# Reading an antibody interface on a sulfur carrier protein

The surface covered by this antibody Fv has two characters. One part is a folded face, where hydrophobic strand residues lie among charged and polar neighbours. The other is a C-terminal tail of prolines, a phenylalanine and very small residues. Both belong to our target, the molybdopterin synthase sulfur carrier subunit from Actinomycetes.

Target sequence: MVEIHYFAAARAAAGVSHEQIAAPATLGELLDTVAAEHSGTTEAGMNLGEVLDRCTFLVDGKNAERAATLTGATRVDVLPPFAGG

Starting binder: VH: EVTLKESGPALVKPTQTLTLTCTFSGFSLSDDDIAVGWIRQPPGKALEWLANILYLDKKFYNPSLKNRLTISKDTSKNQVVLTMTNMDPVDTATYYCARSSESEGAVWGQGTMVTVSS VL: DIQMTQSPSSLSASVGDRVTITCLASEDIRSDLAWYQQKPGKAPKLLIYAADTLASGVPSRFSGSGSGTDYTLTISSLQPEDFATYYCQQYYDIPYTFGGGTKVEIK

Co-folded model of the target and the binder:
Amino acid sequence: MVEIHYFAAARAAAGVSHEQIAAPATLGELLDTVAAEHSGTTEAGMNLGEVLDRCTFLVDGKNAERAATLTGATRVDVLPPFAGG
Amino acid sequence: EVTLKESGPALVKPTQTLTLTCTFSGFSLSDDDIAVGWIRQPPGKALEWLANILYLDKKFYNPSLKNRLTISKDTSKNQVVLTMTNMDPVDTATYYCARSSESEGAVWGQGTMVTVSS
Amino acid sequence: DIQMTQSPSSLSASVGDRVTITCLASEDIRSDLAWYQQKPGKAPKLLIYAADTLASGVPSRFSGSGSGTDYTLTISSLQPEDFATYYCQQYYDIPYTFGGGTKVEIK
């Protein structure tokens, strides 16, 4: 199991601040799974999949791309862009 | 109204540790769409991002400086603190703190000039 | 690190001129780009974020465009108060790097 945490617009689109998900092989597979399982939108009408395309991800506190393996991972953070970092 | 103000020493000797405090008002680090960070600008040169701190104490550092930087917060005092070890004359710069937001854009403090010399 | 190449490094223009400043990113930054204005002795002021979104309180003569690796700041009719140095910044991946700046001087 991995715990995925949503911030800002990602939280609005997911409708929850965090959840437990069975860890697939890669970050990309995890993101595809959660995008398919949530139907919420941001105030601007973006669904979770659209928000995730703009996000940076941390796997156990380290920047990761969609191809990253989740073997042994415990936490994923989903961070929308903040202007100026 | 969002405001940030940097405070700390104007002069630091080589090898000393710099501690800078950002005191802010008009927002809370409990908000998950807020980051507070530090940027520096050497005289007449480009801006360089140093670090930021987010909701739930998530921290990011410029990789070229990460072994020298520590960022922390004191939510009860509305403060963010940057510590930079082993200062060198090349670290002479104006240091800014800034609040970043997904929805409101970036707001910067006025900056504080730090000179590193013997 | 993502390199931000800003051009020109300086320019001179007259009040009323259209001014264009460009930033080239070394890789796709997905429109996670900000433009700042900095006057001497002052902190940078945000003009544009998300490549094309005007920050609150910024005059409409400022606009941003671009995607992928190529981004542009345009000032449609230069005013005397626009004399400043302009910077782009990507915030797609750490470190959040800045362009080298463009100094705009009024003739």

All structures and binding effects here are computed predictions, not laboratory measurements. Numbering is sequential along each chain. Binder residues are marked VH or VL, and all others belong to the target. Each mutant is built on and compared with the incumbent, the best design so far.

## 1. VH Asp32Tyr + VH Ala35Gly + VH Tyr55Leu

In CDR-H1, VH Asp32 rests on Phe7 and forms a salt bridge with Arg11, while VH Ala35 grazes Phe82 and Gly85. VH Tyr55, in CDR-H2, also leans on Phe7. Do these mutations damage binding?

Result: They do; predicted binding suffers, and the starting design stays. The model cannot place this mutant reliably. Losing the negative charge beside Arg11 is one plausible cost.

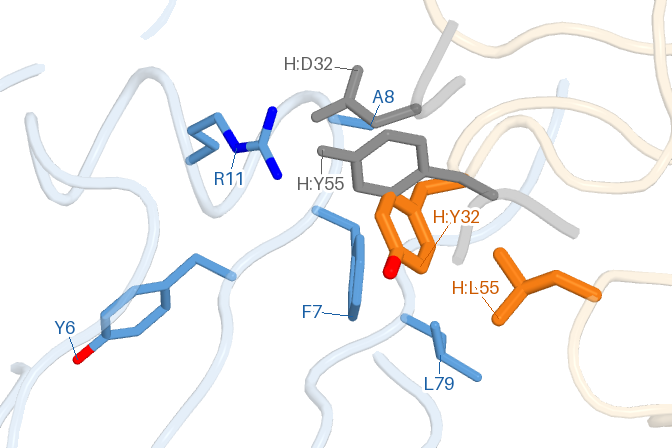
VH Asp32Tyr + VH Tyr55Leu near Phe7, Arg11 and Leu79, with old side chains gray, new ones orange and target residues blue. These views use one predicted model apiece and draw its polar contacts as dashes; a bond that most other predictions lack is treated as absent in the text.

## 2. VH Ile34Thr + VH Phe60Tyr + VH Glu102Leu

VH Ile34 brushes Phe82, and VH Phe60 covers Leu58 and Leu79. In CDR-H3, VH Glu102 hydrogen-bonds to the Ala9 backbone and lies against Pro80 and Phe82. Could this set boost affinity?

Result: No, it likely reduces binding in the model. No dependable structure emerges, but a leucine side chain cannot make the bond to Ala9, which may contribute.

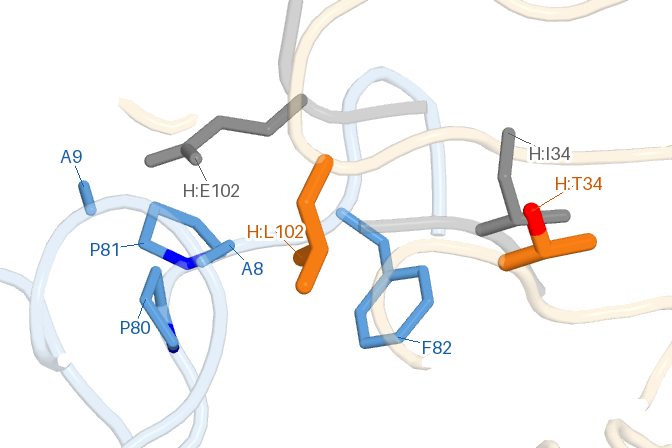
VH Glu102Leu + VH Ile34Thr beside Ala9, Pro80 and Phe82.

## 3. VH Ala35Phe + VL Asp32Tyr + VL Tyr96Leu

All three positions line the tail: VH Ala35 is near Phe82 and Gly85, VL Asp32 meets Pro81, and VL Tyr96 meets Gly85. Would this mutant bind more weakly than the incumbent, or more strongly?

Result: More weakly, the prediction suggests. Its placement is uncertain, though two new aromatic rings could crowd the tail.

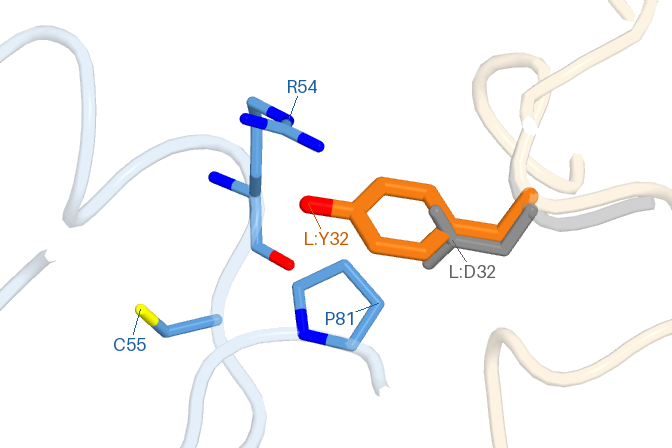
VL Asp32Tyr, laid onto the earlier design's pose, near Arg54, Cys55 and Pro81.

## 4. VH Asp32Phe + VH Ser100Gln

VH Asp32 is the partner of Arg11. VH Ser100, in CDR-H3, touches Phe82 and hydrogen-bonds to the Ala83 backbone. Which binds more strongly, mutant or incumbent?

Result: The incumbent is predicted to. Without a reliable structure we can only infer why: phenylalanine gives up the salt bridge, and glutamine may be too long beside the tail.

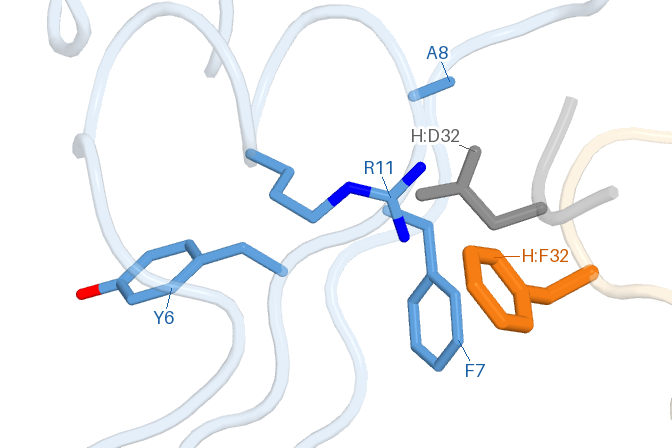
VH Asp32Phe beside Phe7 and Arg11.

## 5. VH Asp33Phe + VH Phe60Val + VL Tyr91His

VH Asp33 skims Ala8 and Phe82, and VH Phe60 sits on Leu58 and Leu79. VL Tyr91, in CDR-L3, runs along the tail from Pro81 to Gly84. Does replacing them harm binding?

Result: It does; computed binding weakens. The arrangement of the complex is unresolved, so contacts cannot tell us which mutation is responsible.

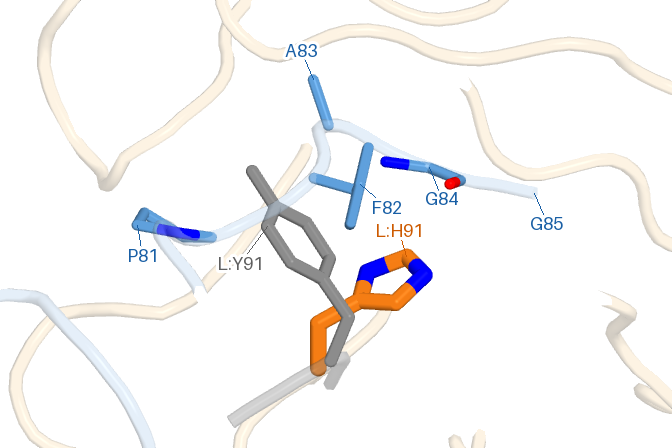
VL Tyr91His along Pro81 to Gly85.

## 6. VH Leu56Ile + VH Ser101Met + VL Tyr91Phe

VH Leu56 only just reaches Arg75, and VH Ser101 lightly touches Phe82 and Ala83. VL Tyr91, on the tail, gives up just its hydroxyl. Could these mutations strengthen binding?

Result: No, binding is expected to fall. There is no trustworthy geometry to explain it, although methionine adds considerable bulk near the tail.

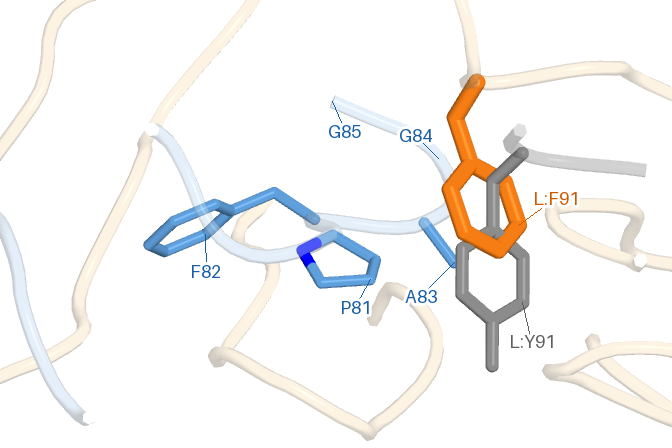
VL Tyr91Phe along Pro81 to Gly85.

## 7. VH Ser100Ala + VL Tyr92His

VH Ser100 contacts Phe82 and bonds to Ala83, while VL Tyr92 hardly reaches the strand residue Thr56. Would this pair bind more weakly or more strongly?

Result: Probably neither; predicted binding is roughly equal, and the incumbent stays. VH Ala100 trades the serine's contacts for one with Gly85, and VL His92 settles against Thr56. Either the serine's hydrogen bond is worth little or the new contacts offset its loss.

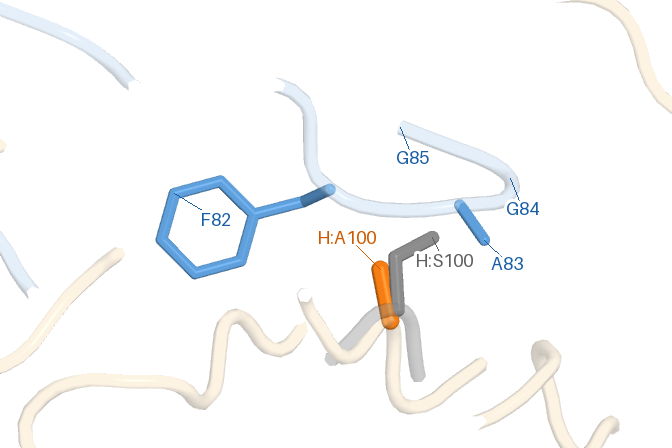
VH Ser100Ala beside Phe82, Ala83 and Gly85.

## 8. VH Leu54Asn + VH Ser100Leu

VH Leu54, in CDR-H2, and VH Ser100 both press against Phe82. One position becomes polar, the other larger and hydrophobic. Which design ranks higher?

Result: The incumbent binds more strongly in the model, and the mutant finds no convincing placement. Asparagine may suit the phenyl ring poorly, or leucine may not fit where serine does.

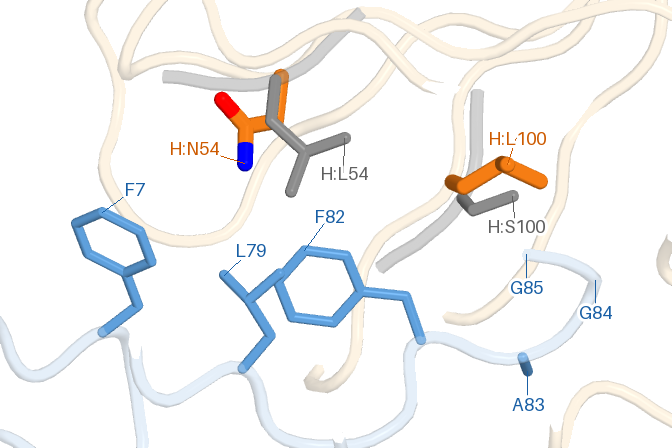
VH Ser100Leu + VH Leu54Asn, laid onto the earlier design's pose, near Leu79, Phe82 and Ala83.

## 9. VH Phe60Leu + VL Tyr92Arg

Both positions face the target's strands, VH Phe60 over Leu58 and Leu79, and VL Tyr92 at the edge of Thr56. Does this pair damage binding?

Result: It doesn't; predicted binding improves greatly, and this mutant becomes the incumbent. VH Leu60 retains only Leu79, while VL Arg92 lies against Thr56. VL Ile94 now covers Leu58, and its backbone hydrogen-bonds to Asn63, although the bonds from VH Ser100 to Ala83 and VH Glu102 to Ala9 disappear. The smaller leucine may let CDR-L3 seat more closely, and arginine may suit nearby Glu65, but neither mutation is tested alone.

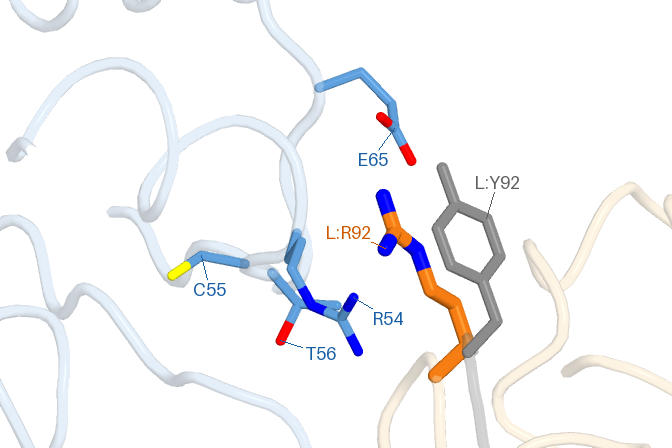
VL Tyr92Arg near Thr56 and Glu65.

## 10. VH Asn52Gly + VL Arg30Lys

In the new incumbent, VH Asn52 grazes Gly85, and VL Arg30, in CDR-L1, hydrogen-bonds to the Asp53 backbone. Could these mutations raise affinity?

Result: No, predicted binding drops sharply. VH Gly52 still grazes Gly85, and VL Lys30 bonds through its backbone to Arg54. The binder shifts: VH Tyr55 moves from Arg11 to Leu79, VH Lys58 leaves Phe7, and VH Leu56 meets Phe7 and Asp77. The original residues may help hold the binder's orientation.

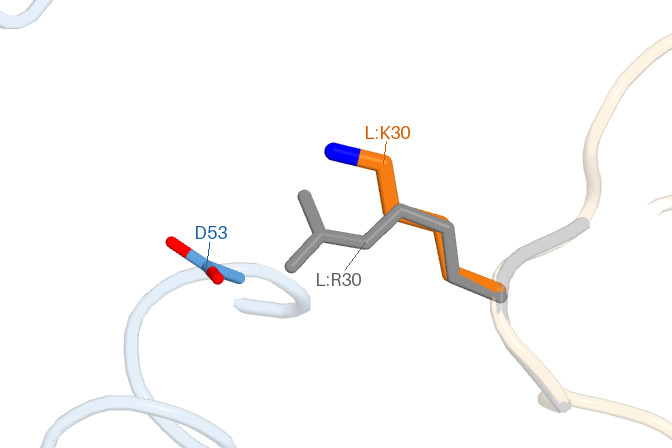
VL Arg30Lys near Asp53, with the old binder laid onto the new pose.

## 11. VH Asp32Tyr + VH Gly37Asn + VH Ser100Val

VH Asp32 pairs with Arg11, VH Gly37 makes no consistent contact, and VH Ser100 touches Phe82. Would three larger side chains weaken binding or strengthen it?

Result: They are predicted to weaken it greatly. VH Tyr32 lies on Phe7 and Arg11, VH Asn37 hydrogen-bonds to the Gly85 backbone, and VH Val100 meets Phe82 and Ala83. Yet the salt bridge is gone and the binder shifts, taking VH Tyr55 off Arg11. The added packing apparently cannot compensate.

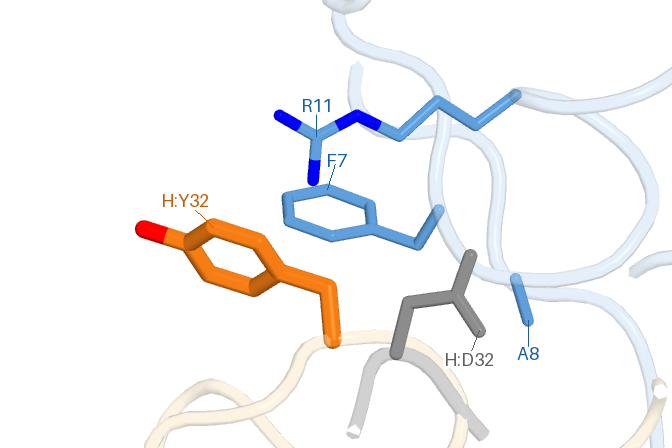
VH Asp32Tyr beside Phe7, Ala8 and Arg11.

## 12. VH Asp32Asn + VH Ile34Val + VL Tyr91Phe

These are conservative exchanges at the partner of Arg11, a light contact with Phe82, and the ring spanning Pro81 to Gly84, respectively. Which binds more strongly, mutant or incumbent?

Result: The incumbent, by a wide computed margin. VH Asn32 touches Phe7 but has no salt bridge, VH Val34 has no stable contact, and VL Phe91 loses Pro81. A backbone bond between VH Ser101 and Ala83 also goes. Because asparagine keeps roughly the shape of aspartate, the missing charge is a reasonable suspect, though not an isolated one.

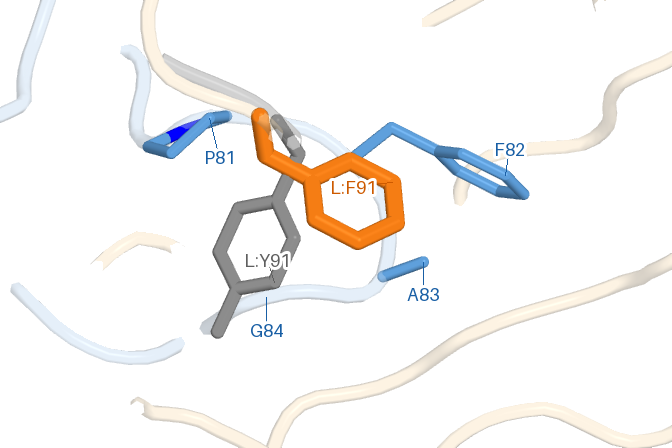
VL Tyr91Phe along Pro81 to Gly84, with the old binder laid onto the new pose.

## 13. VH Ile34Leu + VL Asp32Met

VH Ile34 brushes Phe82, and VL Asp32 rests on Pro81. Does changing them hurt binding?

Result: It does; modelled binding suffers. VH Leu34 still brushes Phe82, and VL Met32 keeps Pro81 while adding Arg54, so the contacts do not explain the decline. Perhaps an acid is the better neighbour for Arg54.

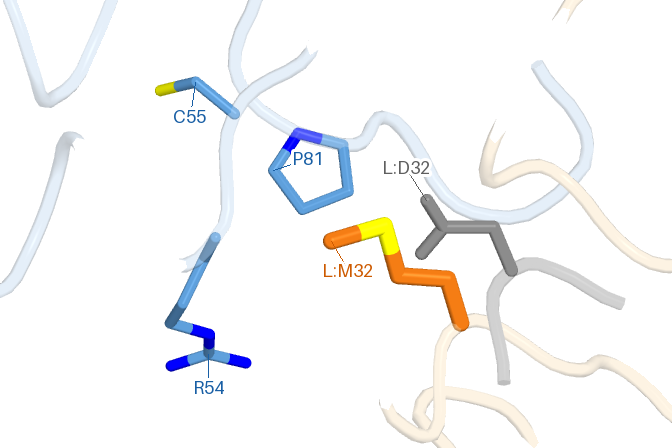
VL Asp32Met near Arg54 and Pro81.

## 14. VH Gly37Glu + VL Tyr91Leu + VL Asp93His

VH Gly37 has no regular partner, and VL Tyr91 spans Pro81 to Gly84. VL Asp93 touches Asn63 and sits near Glu65, another acid. Could this trio boost affinity?

Result: Yes, a large gain is predicted, and this mutant becomes the incumbent. VL His93 keeps Asn63 and hydrogen-bonds to Glu65, plausibly turning a repulsion into an attraction. VH Glu37 reaches Gly85, while VL Leu91 touches only Gly84. Elsewhere, VH Asp32 gains a backbone bond with Ala8 and VH Glu102 regains Ala9, though VH Leu60 leaves Leu79 and VL Gln89 leaves Gly84. The tail may sit better between VH and VL.

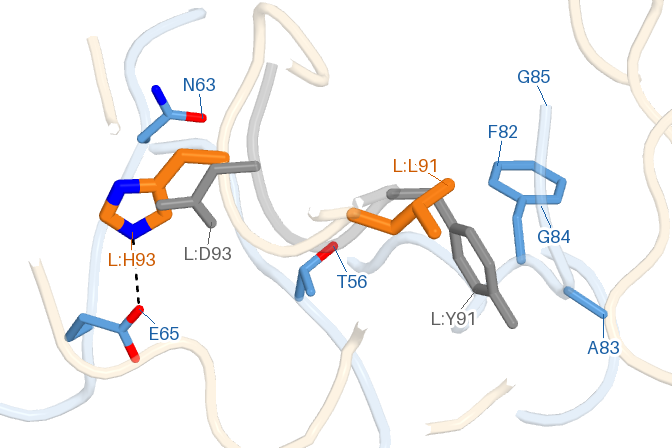
VL Tyr91Leu + VL Asp93His with Asn63, Glu65 and Phe82 to Gly85.

## 15. VL Arg92Thr + VL His93Asn

VL Arg92 lies on Thr56 and now forms a salt bridge with Glu65. VL His93 touches Asn63 and also bonds to Glu65. Would smaller, neutral residues bind more weakly or more strongly?

Result: Far more weakly, according to the prediction. No reliable complex emerges, but removing the positive charge and shortening both partners of Glu65 is a likely cause.

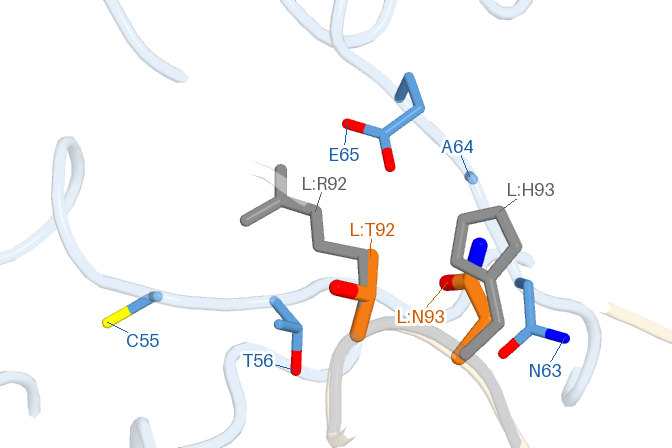
VL Arg92Thr + VL His93Asn, laid onto the earlier design's pose, near Thr56, Asn63 and Glu65.

## 16. VH Glu37Gly + VL Leu91Tyr

VH Glu37 contacts Gly85, and VL Leu91 contacts Gly84. Both return to their starting identities while VL His93 remains. Which design binds more strongly?

Result: The incumbent is predicted to, and it stays. VH Gly37 loses contact, while VL Tyr91 spreads from Pro81 to Gly85. Some hydrogen bonds form elsewhere, but VH Ser100 leaves Phe82 and VH Ala106 loses its backbone bond with Ala83. The glutamate and leucine therefore appear useful when taken together, although their separate shares are unknown.

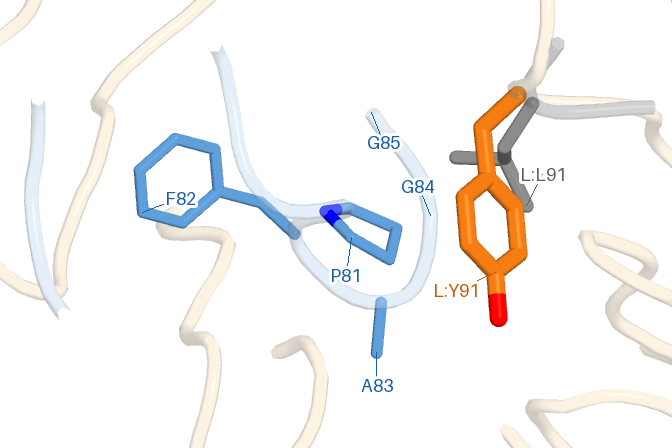
VL Leu91Tyr along Pro81 to Gly85.

## What this target wants from a binder

The best design is mutant 14, predicted to bind far better than the start and with a confidently modelled interface. It carries VH Gly37Glu + VH Phe60Leu + VL Tyr91Leu + VL Tyr92Arg + VL Asp93His.

Final binder: VH: EVTLKESGPALVKPTQTLTLTCTFSGFSLSDDDIAVEWIRQPPGKALEWLANILYLDKKLYNPSLKNRLTISKDTSKNQVVLTMTNMDPVDTATYYCARSSESEGAVWGQGTMVTVSS VL: DIQMTQSPSSLSASVGDRVTITCLASEDIRSDLAWYQQKPGKAPKLLIYAADTLASGVPSRFSGSGSGTDYTLTISSLQPEDFATYYCQQLRHIPYTFGGGTKVEIK

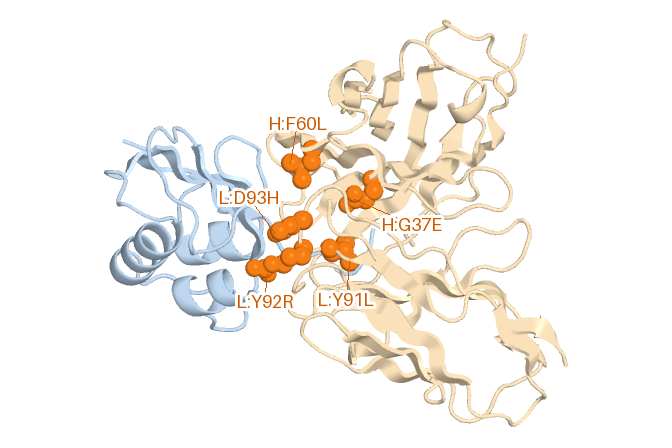
The whole final complex, with the target pale blue, the binder pale orange and side chains that differ from the start as orange spheres.

On the folded face, the predictions favor complementary charges: VH Asp32 for Arg11, supported by VH Tyr55, and VH Lys58 for Asp77. Beside Glu65 they favor a cation and a hydrogen-bond donor, VL Arg92 and VL His93.

Along the tail, they favor close packing and backbone hydrogen bonds. Small VH Ala35 and VH Ser100 join hydrophobic VH Leu54 around Phe82, and VH Glu102 links the two prolines to Ala9. The CDR-H3 backbone bonds to Ala83, VL Leu91 and VH Glu37 meet the terminal glycines, and VL Tyr36 and VL Gln89 bond to Gly85.

The predictions argue against removing the charge of VH Asp32, enlarging VH Ser100, replacing VH Ile34 or leaving an acid beside Glu65. Each warning rests on combined mutations, so each is an inference. Extra contact alone is a poor guide here, since several mutants with side chains that touch more of the target are predicted to bind less well.